# Worked Problems in Binding a DUF4194 Domain Protein

The surface to be covered is mostly greasy: helices on the target line up leucine, isoleucine, phenylalanine, valine and cysteine side chains, with acidic, basic and histidine residues around them. The target is a bacterial DUF4194 domain-containing protein, and the binder is a 72-residue miniprotein with three helices and a loose C-terminal tail. Nothing here is measured in a laboratory; the structures and the binding effects are all computational predictions.

Target sequence: MSRNSPFALPHLNEIFDNLRRGRHLCAEDGGIYLSLRENLDAFQDLFKHLGFRLEVHPRDFFYFRGKDSLSPQASRMALFVFILIESLADHGNPIVDTLMTQTFSIPDLPHLKAARFRTYLKESGVVDGDGLLGIVRQLDRFGFCQRLSDNTFRFRAPAYRFFDLCLEVLKQHEVPQTEEQTT

Starting binder sequence: MKVKDLTKEEKRSIFDLVMMYLVALIRGDGSLKKKVKKKIKKLGISLAELYPLLYLIIMENEEEWFSEEEEE

Folding the sequences together gives this model.
């Protein structure tokens, strides 16, 4: 039974403010995450009546989902992550494990060091370290990463949404193809 | 570099090809990687040219969701 309010949902204002601004909430968000998880049905029902779809990801994080599977506002963030994936592949690293566990240093990022990656970025307007920092701040604001210092960061579980984007497309192309010749 | 010069079918193909390329890298799937590179060659566009186009294609959809992010 509610205590003094028909909406006795702990941390409701803070949870809604974070989610409506695009932040993904995961276990590292502490008390607001616990409130959301412990009262999940009530939060989902409330947000549904306000026109927001609260998604619960299999890796135990929450976000508001639009009509599409991944929001287009992720364009710079997606490109940033995709370049990291390619760079890790170039070095033979186990990509998902390395990306999700490594501490990254912004001066050491590959994005502006290889001509290839600078070409990838040419339409984004990212041309210097301040541009990279801007993307890292955006990733942090949305909960995809956590800044550890002025120059360092690590990814959080919500970053798995970038892998989801790629996997959704592959699923659409898993219709059996005519066998291709291998020689 | 004109996304507006691409048909909707071309934009979808570019998006799908880059996503499948990234999955091939993530999984270490050399067969898929070769198939995707072959399809990219058929478009007459290098892999390096696909990423700037991908950015612009995603950006077209981003305006619905992140317009205030650009004005902070």

In the starting model, binder helix 1 lies along the target's F82, I85, C166 and V169, with binder D16 hydrogen-bonded to target H173. Binder helix 3 brings Y51 and Y55 to target L79, and Y51 also hydrogen-bonds to target E86. This design is the first incumbent. Each mutant below is built on the incumbent of the moment and compared with it.

## 1. R12->L, L22->W, R27->F, K39->Y

Problem: Three mutations fall on binder helix 1 and one, K39->Y, on helix 2. Does the mutant beat the incumbent?

Solution: No, predicted binding is far weaker, and the incumbent stays. R12 had hydrogen-bonded to target Q172, and L22 had packed against target F82, I85 and C166. R27 made only marginal contact and K39 none. The mutant has no reliable predicted placement, so its new contacts cannot be read. Tryptophan's bulk at 22 may be part of the trouble, but the four mutations are not separated.

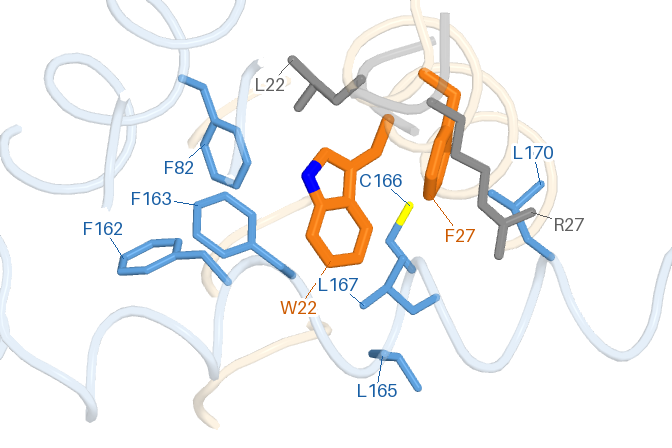
Close-up of L22->W and R27->F near target F82, F162, L165, C166 and L170, with the old side chains in gray, the new ones in orange and the target's residues in blue. In every panel, a dashed line is a polar contact in that particular model; only those that persist from model to model count as bonds in the text.

## 2. L22->I

Problem: Leucine 22, in the middle of binder helix 1, becomes isoleucine, its isomer. What does the change of shape do?

Solution: The mutant outperforms the incumbent in silico and replaces it. I22 packs against the same target residues as L22 did: F82, I85 and C166. Elsewhere the pose shifts, so that binder V18 reaches F82, M20 reaches L170 and L25 reaches I85, while F15 loses L165 and V169 and Y55 loses R76. Isoleucine's branching may suit this spot better, though the contacts at 22 do not themselves explain the gain.

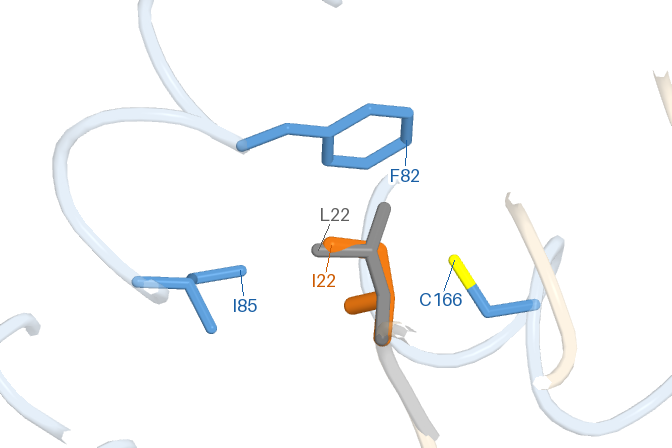
Close-up of L22->I beside target F82, I85 and C166.

## 3. I22->R, L25->A, L32->I, L56->V

Problem: Helix 1 takes an arginine at 22 and an alanine at 25; L32 on helix 2 and L56 on helix 3 change to other aliphatic residues. Is this tolerated?

Solution: A large predicted loss follows, and the incumbent is kept. Before the change, I22 packed on target F82, I85 and C166, L25 on I85, E86 and A89, L32 on L170, and L56 on E123. The model gives no trustworthy pose for the mutant. A charged arginine facing a greasy patch is a plausible contributor, but the set cannot apportion blame.

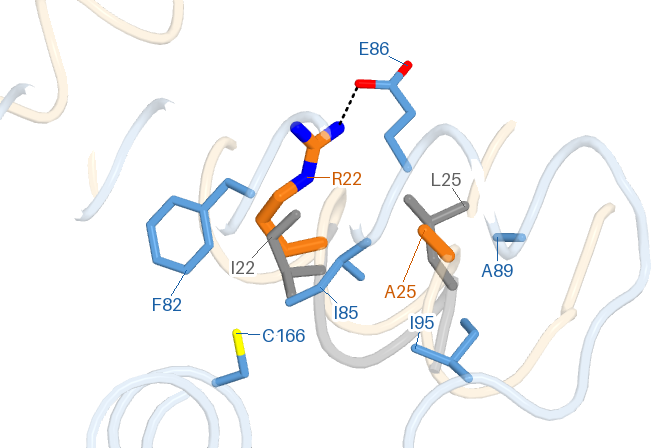
Close-up of I22->R and L25->A near target F82, I85, E86, A89, I95 and C166.

## 4. E69->F

Problem: Glutamate 69 in the binder's C-terminal tail becomes phenylalanine. Does an aromatic ring help here?

Solution: It makes no real difference to predicted binding, so the mutation is not carried forward. E69 had no steady contact with the target. F69 packs on target H24, F144 and R161, and the pose shifts. An aromatic side chain can plausibly sit among such neighbors, yet the contacts do not show why they bring no net gain.

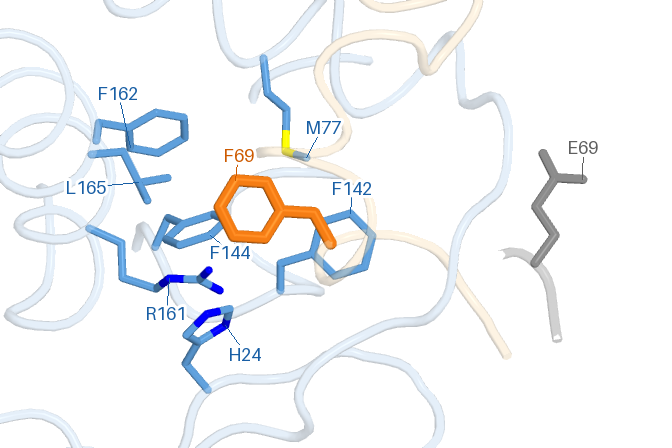
Close-up of E69->F near target H24, F142, F144, R161 and F162, with the old binder laid onto the new pose.

## 5. E70->F

Problem: The same exchange is made one residue along the tail. Does the neighboring position respond?

Solution: Predicted binding is essentially unchanged, and the incumbent stands. E70 made no steady contact, and F70 does little more than graze target R65. With so little touching the target before or after, a level result is unsurprising.

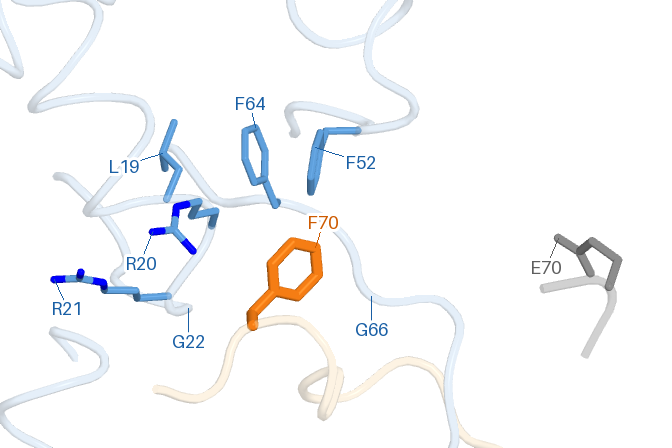
Close-up of E70->F near target R20, F52, F64 and G66, with the old binder laid onto the new pose.

## 6. E71->K

Problem: Near the end of the tail, an acidic residue becomes a basic one. Does reversing the charge matter?

Solution: Not detectably: mutant and incumbent are level in silico, and the incumbent remains. Neither E71 nor K71 holds a steady contact with the target, although the pose shifts. The charge probably sits too far from the target to count for much.

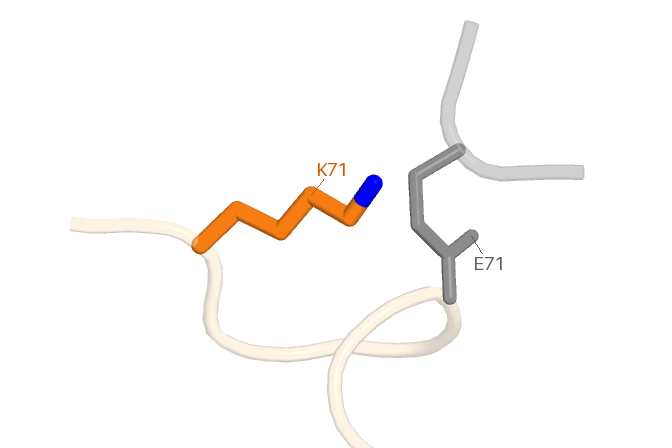
Close-up of E71->K, with the old binder laid onto the new pose and no target residue close enough to be drawn.

## 7. I22->F

Problem: Binder position 22 now receives a phenylalanine, with nothing else altered. Can the site take a ring?

Solution: Predicted binding is far weaker, and I22 is retained. I22 packs on target F82, I85 and C166; with F22 the predicted complex is no longer dependable. Because this mutation stands alone, the loss belongs to it. The likely reason is size: phenylalanine is bulkier than isoleucine.

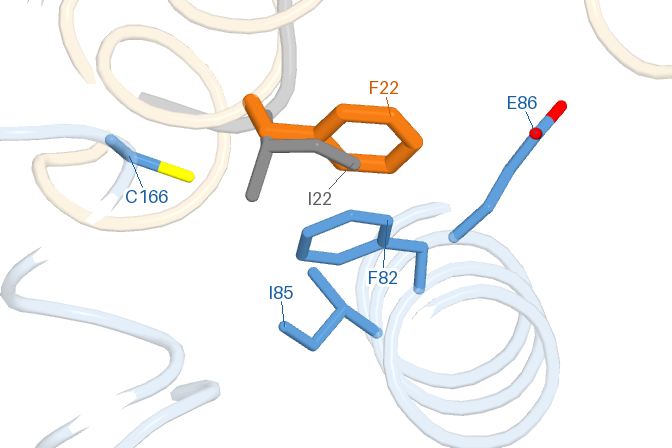
Close-up of I22->F near target F82, I85, E86 and C166.

## 8. M19->V, I22->V, M59->Y, E62->Q

Problem: Two helix 1 side chains shrink to valine, M59 on helix 3 becomes tyrosine, and E62 in the tail loses its charge. Where does that leave the mutant?

Solution: Far behind the incumbent, which is unchanged. M19 had packed on target F82, L165, C166 and V169, and I22 on F82, I85 and C166. M59 and E62 made only light contact, with P72 and S75 and with D68 and L70 respectively. No reliable pose emerges. Valine's smaller size may leave the greasy patch underfilled, but the mutations are not tested apart.

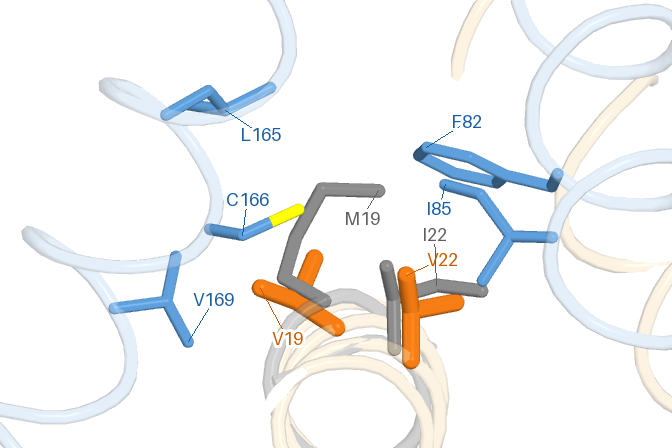
Close-up of M19->V and I22->V near target F82, I85, L165, C166 and V169.

## 9. A48->F, Y51->Q, L56->F, E62->D

Problem: Helix 3 gains two phenylalanines and loses a tyrosine, while E62 is shortened to aspartate. Does the helix still hold its place?

Solution: Apparently not; the predicted loss is large, and the incumbent stays. Y51 had packed on target L79 and Y120 and hydrogen-bonded to E86, while L56 had packed on E123. A48 and E62 were only lightly engaged. The mutant's placement is too uncertain to read. Losing Y51's aromatic ring may hurt, though the combination hides each mutation's share.

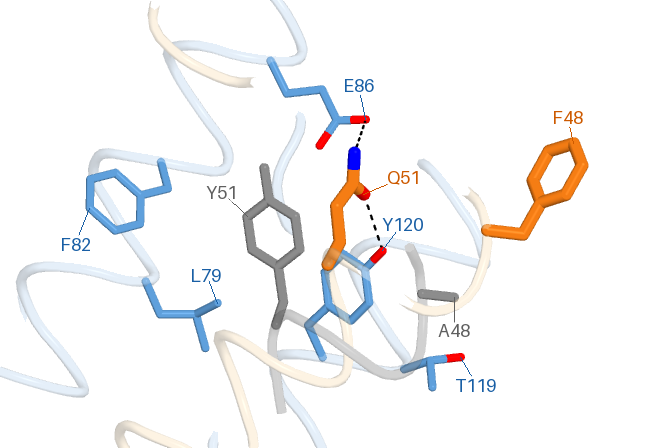
Close-up of Y51->Q and A48->F near target L79, F82, E86, T119 and Y120.

## 10. Y21->H, E63->D, E68->I, E72->N

Problem: One mutation is on helix 1 and three are in the tail, where E68 gives up its charge for an aliphatic side chain. What is the combined effect?

Solution: Predicted binding is stronger, and this mutant becomes the incumbent. Y21 scarcely met target E86, whereas H21 hydrogen-bonds to it. E68 had no steady contact; I68 packs on target L70, A74 and F142. Positions 63 and 72 stay clear of the target. Elsewhere, Y51 adds packing on F82 and E86, and M59 on P72. A hydrophobic residue plausibly suits the patch near 68, but the gain belongs to the set.

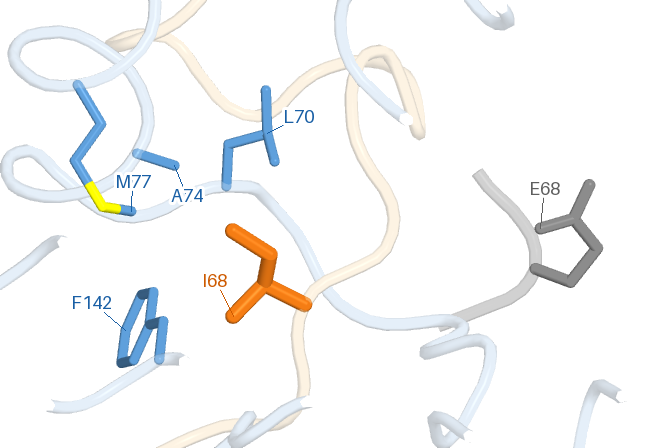
Close-up of E68->I near target L70, A74, M77 and F142, with the old binder laid onto the new pose.

## 11. L25->I, K38->P, I58->L, E64->H

Problem: Leucine and isoleucine trade places at 25 and 58, proline enters helix 2, and histidine enters the tail. Are these exchanges neutral?

Solution: No, the mutant underperforms in silico, plainly though not drastically, and is set aside. I25 keeps target E86 but loses I85 and A89. L58 keeps S75 but loses L70. V18 also loses F82, while M59 gains S75. Positions 38 and 64 have no steady contact before or after. Reduced greasy packing fits the weaker prediction, without singling out one mutation.

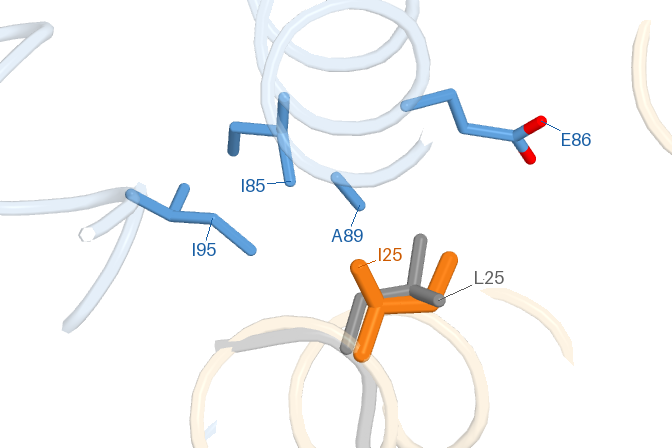
Close-up of L25->I near target I85, E86, A89 and I95.

## 12. L54->F, F66->L, E70->M, E71->P

Problem: One helix 3 leucine becomes phenylalanine, and three tail residues become leucine, methionine and proline. Does a greasier tail pay?

Solution: The prediction barely moves, and the incumbent holds. F54 still packs on target F82. L66 drops F162 and L165 and only brushes S69 and L70. M70 gains L70, A74 and F162; P71 gains H24, F142 and F144. As the pose shifts, Y55 gains R76 and I68 gains L165, but P52 loses E123, W65 loses L70 and S67 loses R65. Gains and losses may roughly cancel.

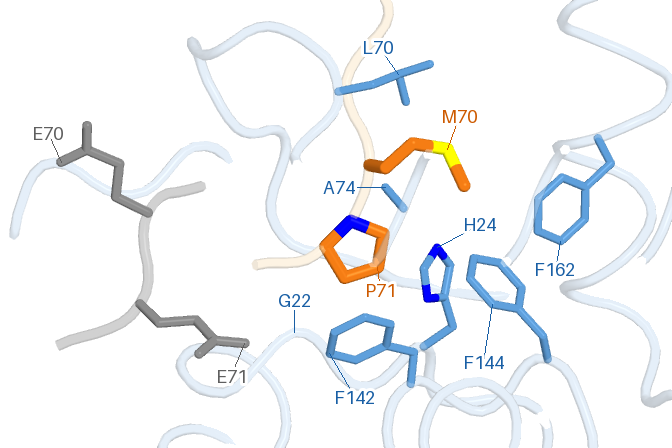
Close-up of E70->M and E71->P near target H24, L70, A74, F142, F144 and F162, with the old binder laid onto the new pose.

## 13. E70->F

Problem: Phenylalanine is tried again at 70, now with I68 nearby. Does the new setting change the answer?

Solution: Once more there is no meaningful predicted change, and E70 is kept. E70 lightly touches target R20 and D68; F70 has no steady contact. W65 loses L70, and I68 loses F142 while keeping its other partners. The ring finds no lasting partner, which fits the absence of a gain.

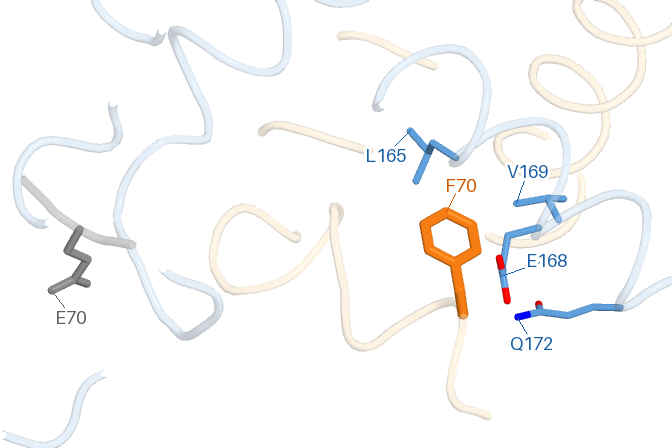
Close-up of E70->F near target L165, E168, V169 and Q172, with the old binder laid onto the new pose.

## 14. M19->H

Problem: A single mutation puts histidine in place of methionine on helix 1. Can a more polar side chain serve?

Solution: Poorly: predicted binding is far weaker, and M19 stays. M19 packs on target F82, C166 and V169, but H19 keeps only F82. The pose shifts, and S67 in the tail loses R65. Histidine's polarity probably suits this greasy surface less well than methionine does.

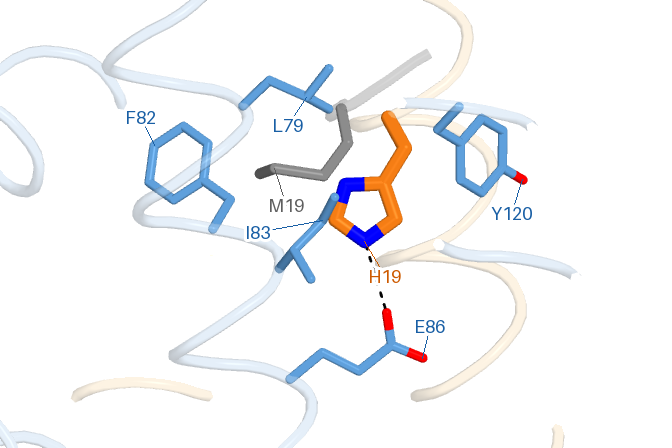
Close-up of M19->H near target L79, F82, I83, E86 and Y120, with the old binder laid onto the new pose.

## 15. V23->Y, L32->V, Y51->H, Y55->F

Problem: Each helix is altered: V23 grows, L32 shrinks, and two helix 3 tyrosines are replaced. Does the interface absorb this?

Solution: It does not; a large predicted loss leaves the incumbent in place. Y23 loses target C166, and V32 only grazes L170. H51 gains L79 but gives up F82, E86 and the hydrogen bond to E86. F55 keeps E123 and S124 but not S75 or L79. H21 also loses its hydrogen bond to E86, V18 loses F82 and L25 loses I85, against one gain, F66 on S75. Losing polar links to E86 may contribute, but the causes remain entangled.

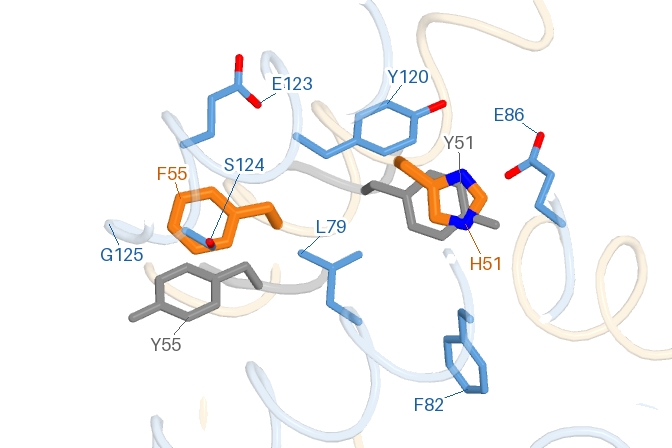
Close-up of Y55->F and Y51->H near target L79, F82, E86, Y120, E123 and S124.

## 16. I26->L, Y55->F, F66->Y, E70->T

Problem: These mutations are mostly conservative: an aliphatic swap, a hydroxyl removed, a hydroxyl added, and a smaller tail residue. Is the mutant equally mild in effect?

Solution: Far from it. The mutant falls well below the incumbent, which survives. I26 had packed on target I85, V96 and F163, Y55 on S75, L79, E123 and S124, and F66 on L70, F162 and L165; E70 made only slight contact. No dependable pose replaces these. Tyrosine's added polarity at 66 may fit its greasy neighbors poorly, but nothing isolates that mutation.

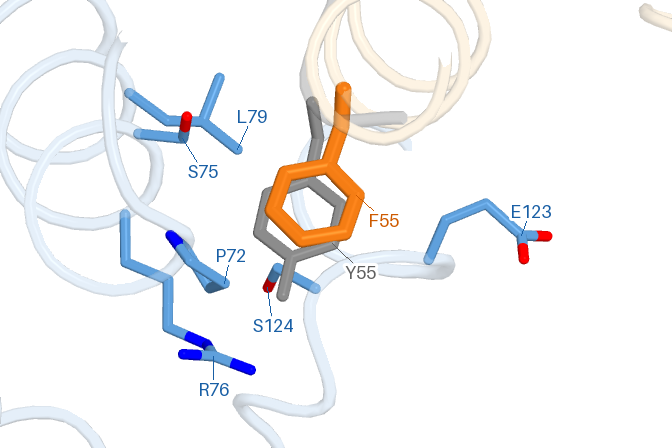
Close-up of Y55->F near target P72, S75, R76, L79, E123 and S124.

## 17. L54->F

Problem: Phenylalanine at 54 on helix 3 is now tested alone. Is it better than leucine?

Solution: Neither better nor worse, as far as the prediction can tell, so L54 is kept. Both side chains pack on target F82, which appears to accept either hydrophobic shape. Y55 gains R76 and M59 gains S75, while P52 loses E123, S67 loses R65 and I68 loses F142.

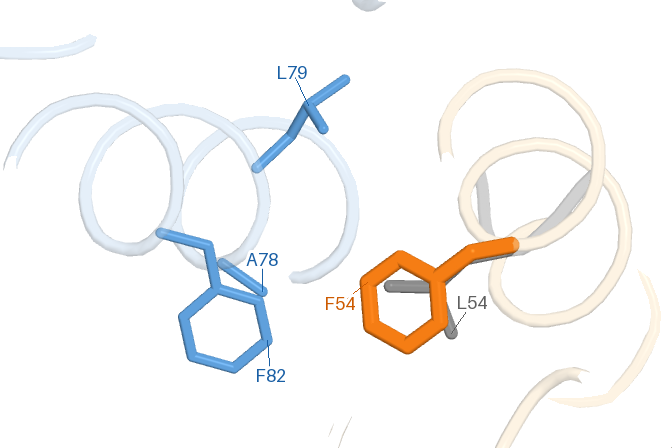
Close-up of L54->F near target A78, L79 and F82.

## The final design

The overall best is the mutant from problem 10, which also carries L22->I from problem 2. Its predicted binding is stronger than the starting design's, and its modelled interface is confident.

Final binder sequence: MKVKDLTKEEKRSIFDLVMMHIVALIRGDGSLKKKVKKKIKKLGISLAELYPLLYLIIMENEDEWFSIEEEN

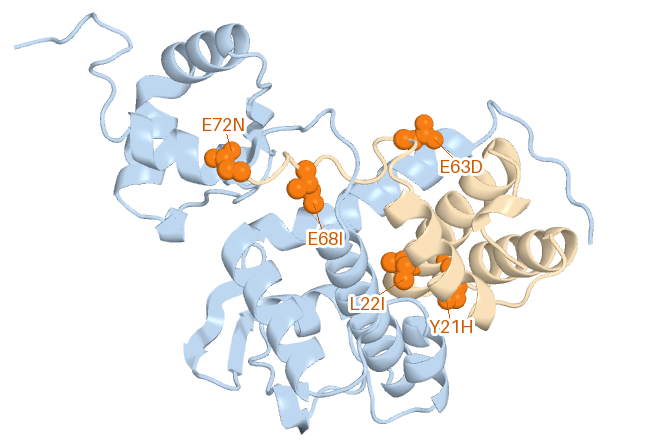
The whole final complex, with the target in pale blue, the binder in pale orange and the side chains that differ from the start as orange spheres.

## What this target wants from a binder

The predictions favor a greasy helix 1 facing target F82, I85, C166 and V169. Position 22 is the most demanding: isoleucine is preferred to leucine, and phenylalanine alone is very costly. Tryptophan, arginine and valine appear there only in failed combinations. Position 19 favors methionine; histidine alone is strongly disfavored, and valine fails in company.

On helix 3, the predictions favor keeping Y51, which packs on F82 and Y120 and hydrogen-bonds to E86, and Y55, which packs along S75, L79 and E123. Every mutant altering either does far worse, but always with other mutations present. Position 54 needs a hydrophobic side chain, and leucine and phenylalanine serve equally.

In the tail, isoleucine at 68 is promising against L70, A74 and F142, though its benefit is never isolated. Positions 69, 70 and 71 are forgiving: single mutations there change little, and new contacts alone do not ensure a gain. What the predictions most clearly advise against is a bulky ring at 22 or a polar histidine at 19.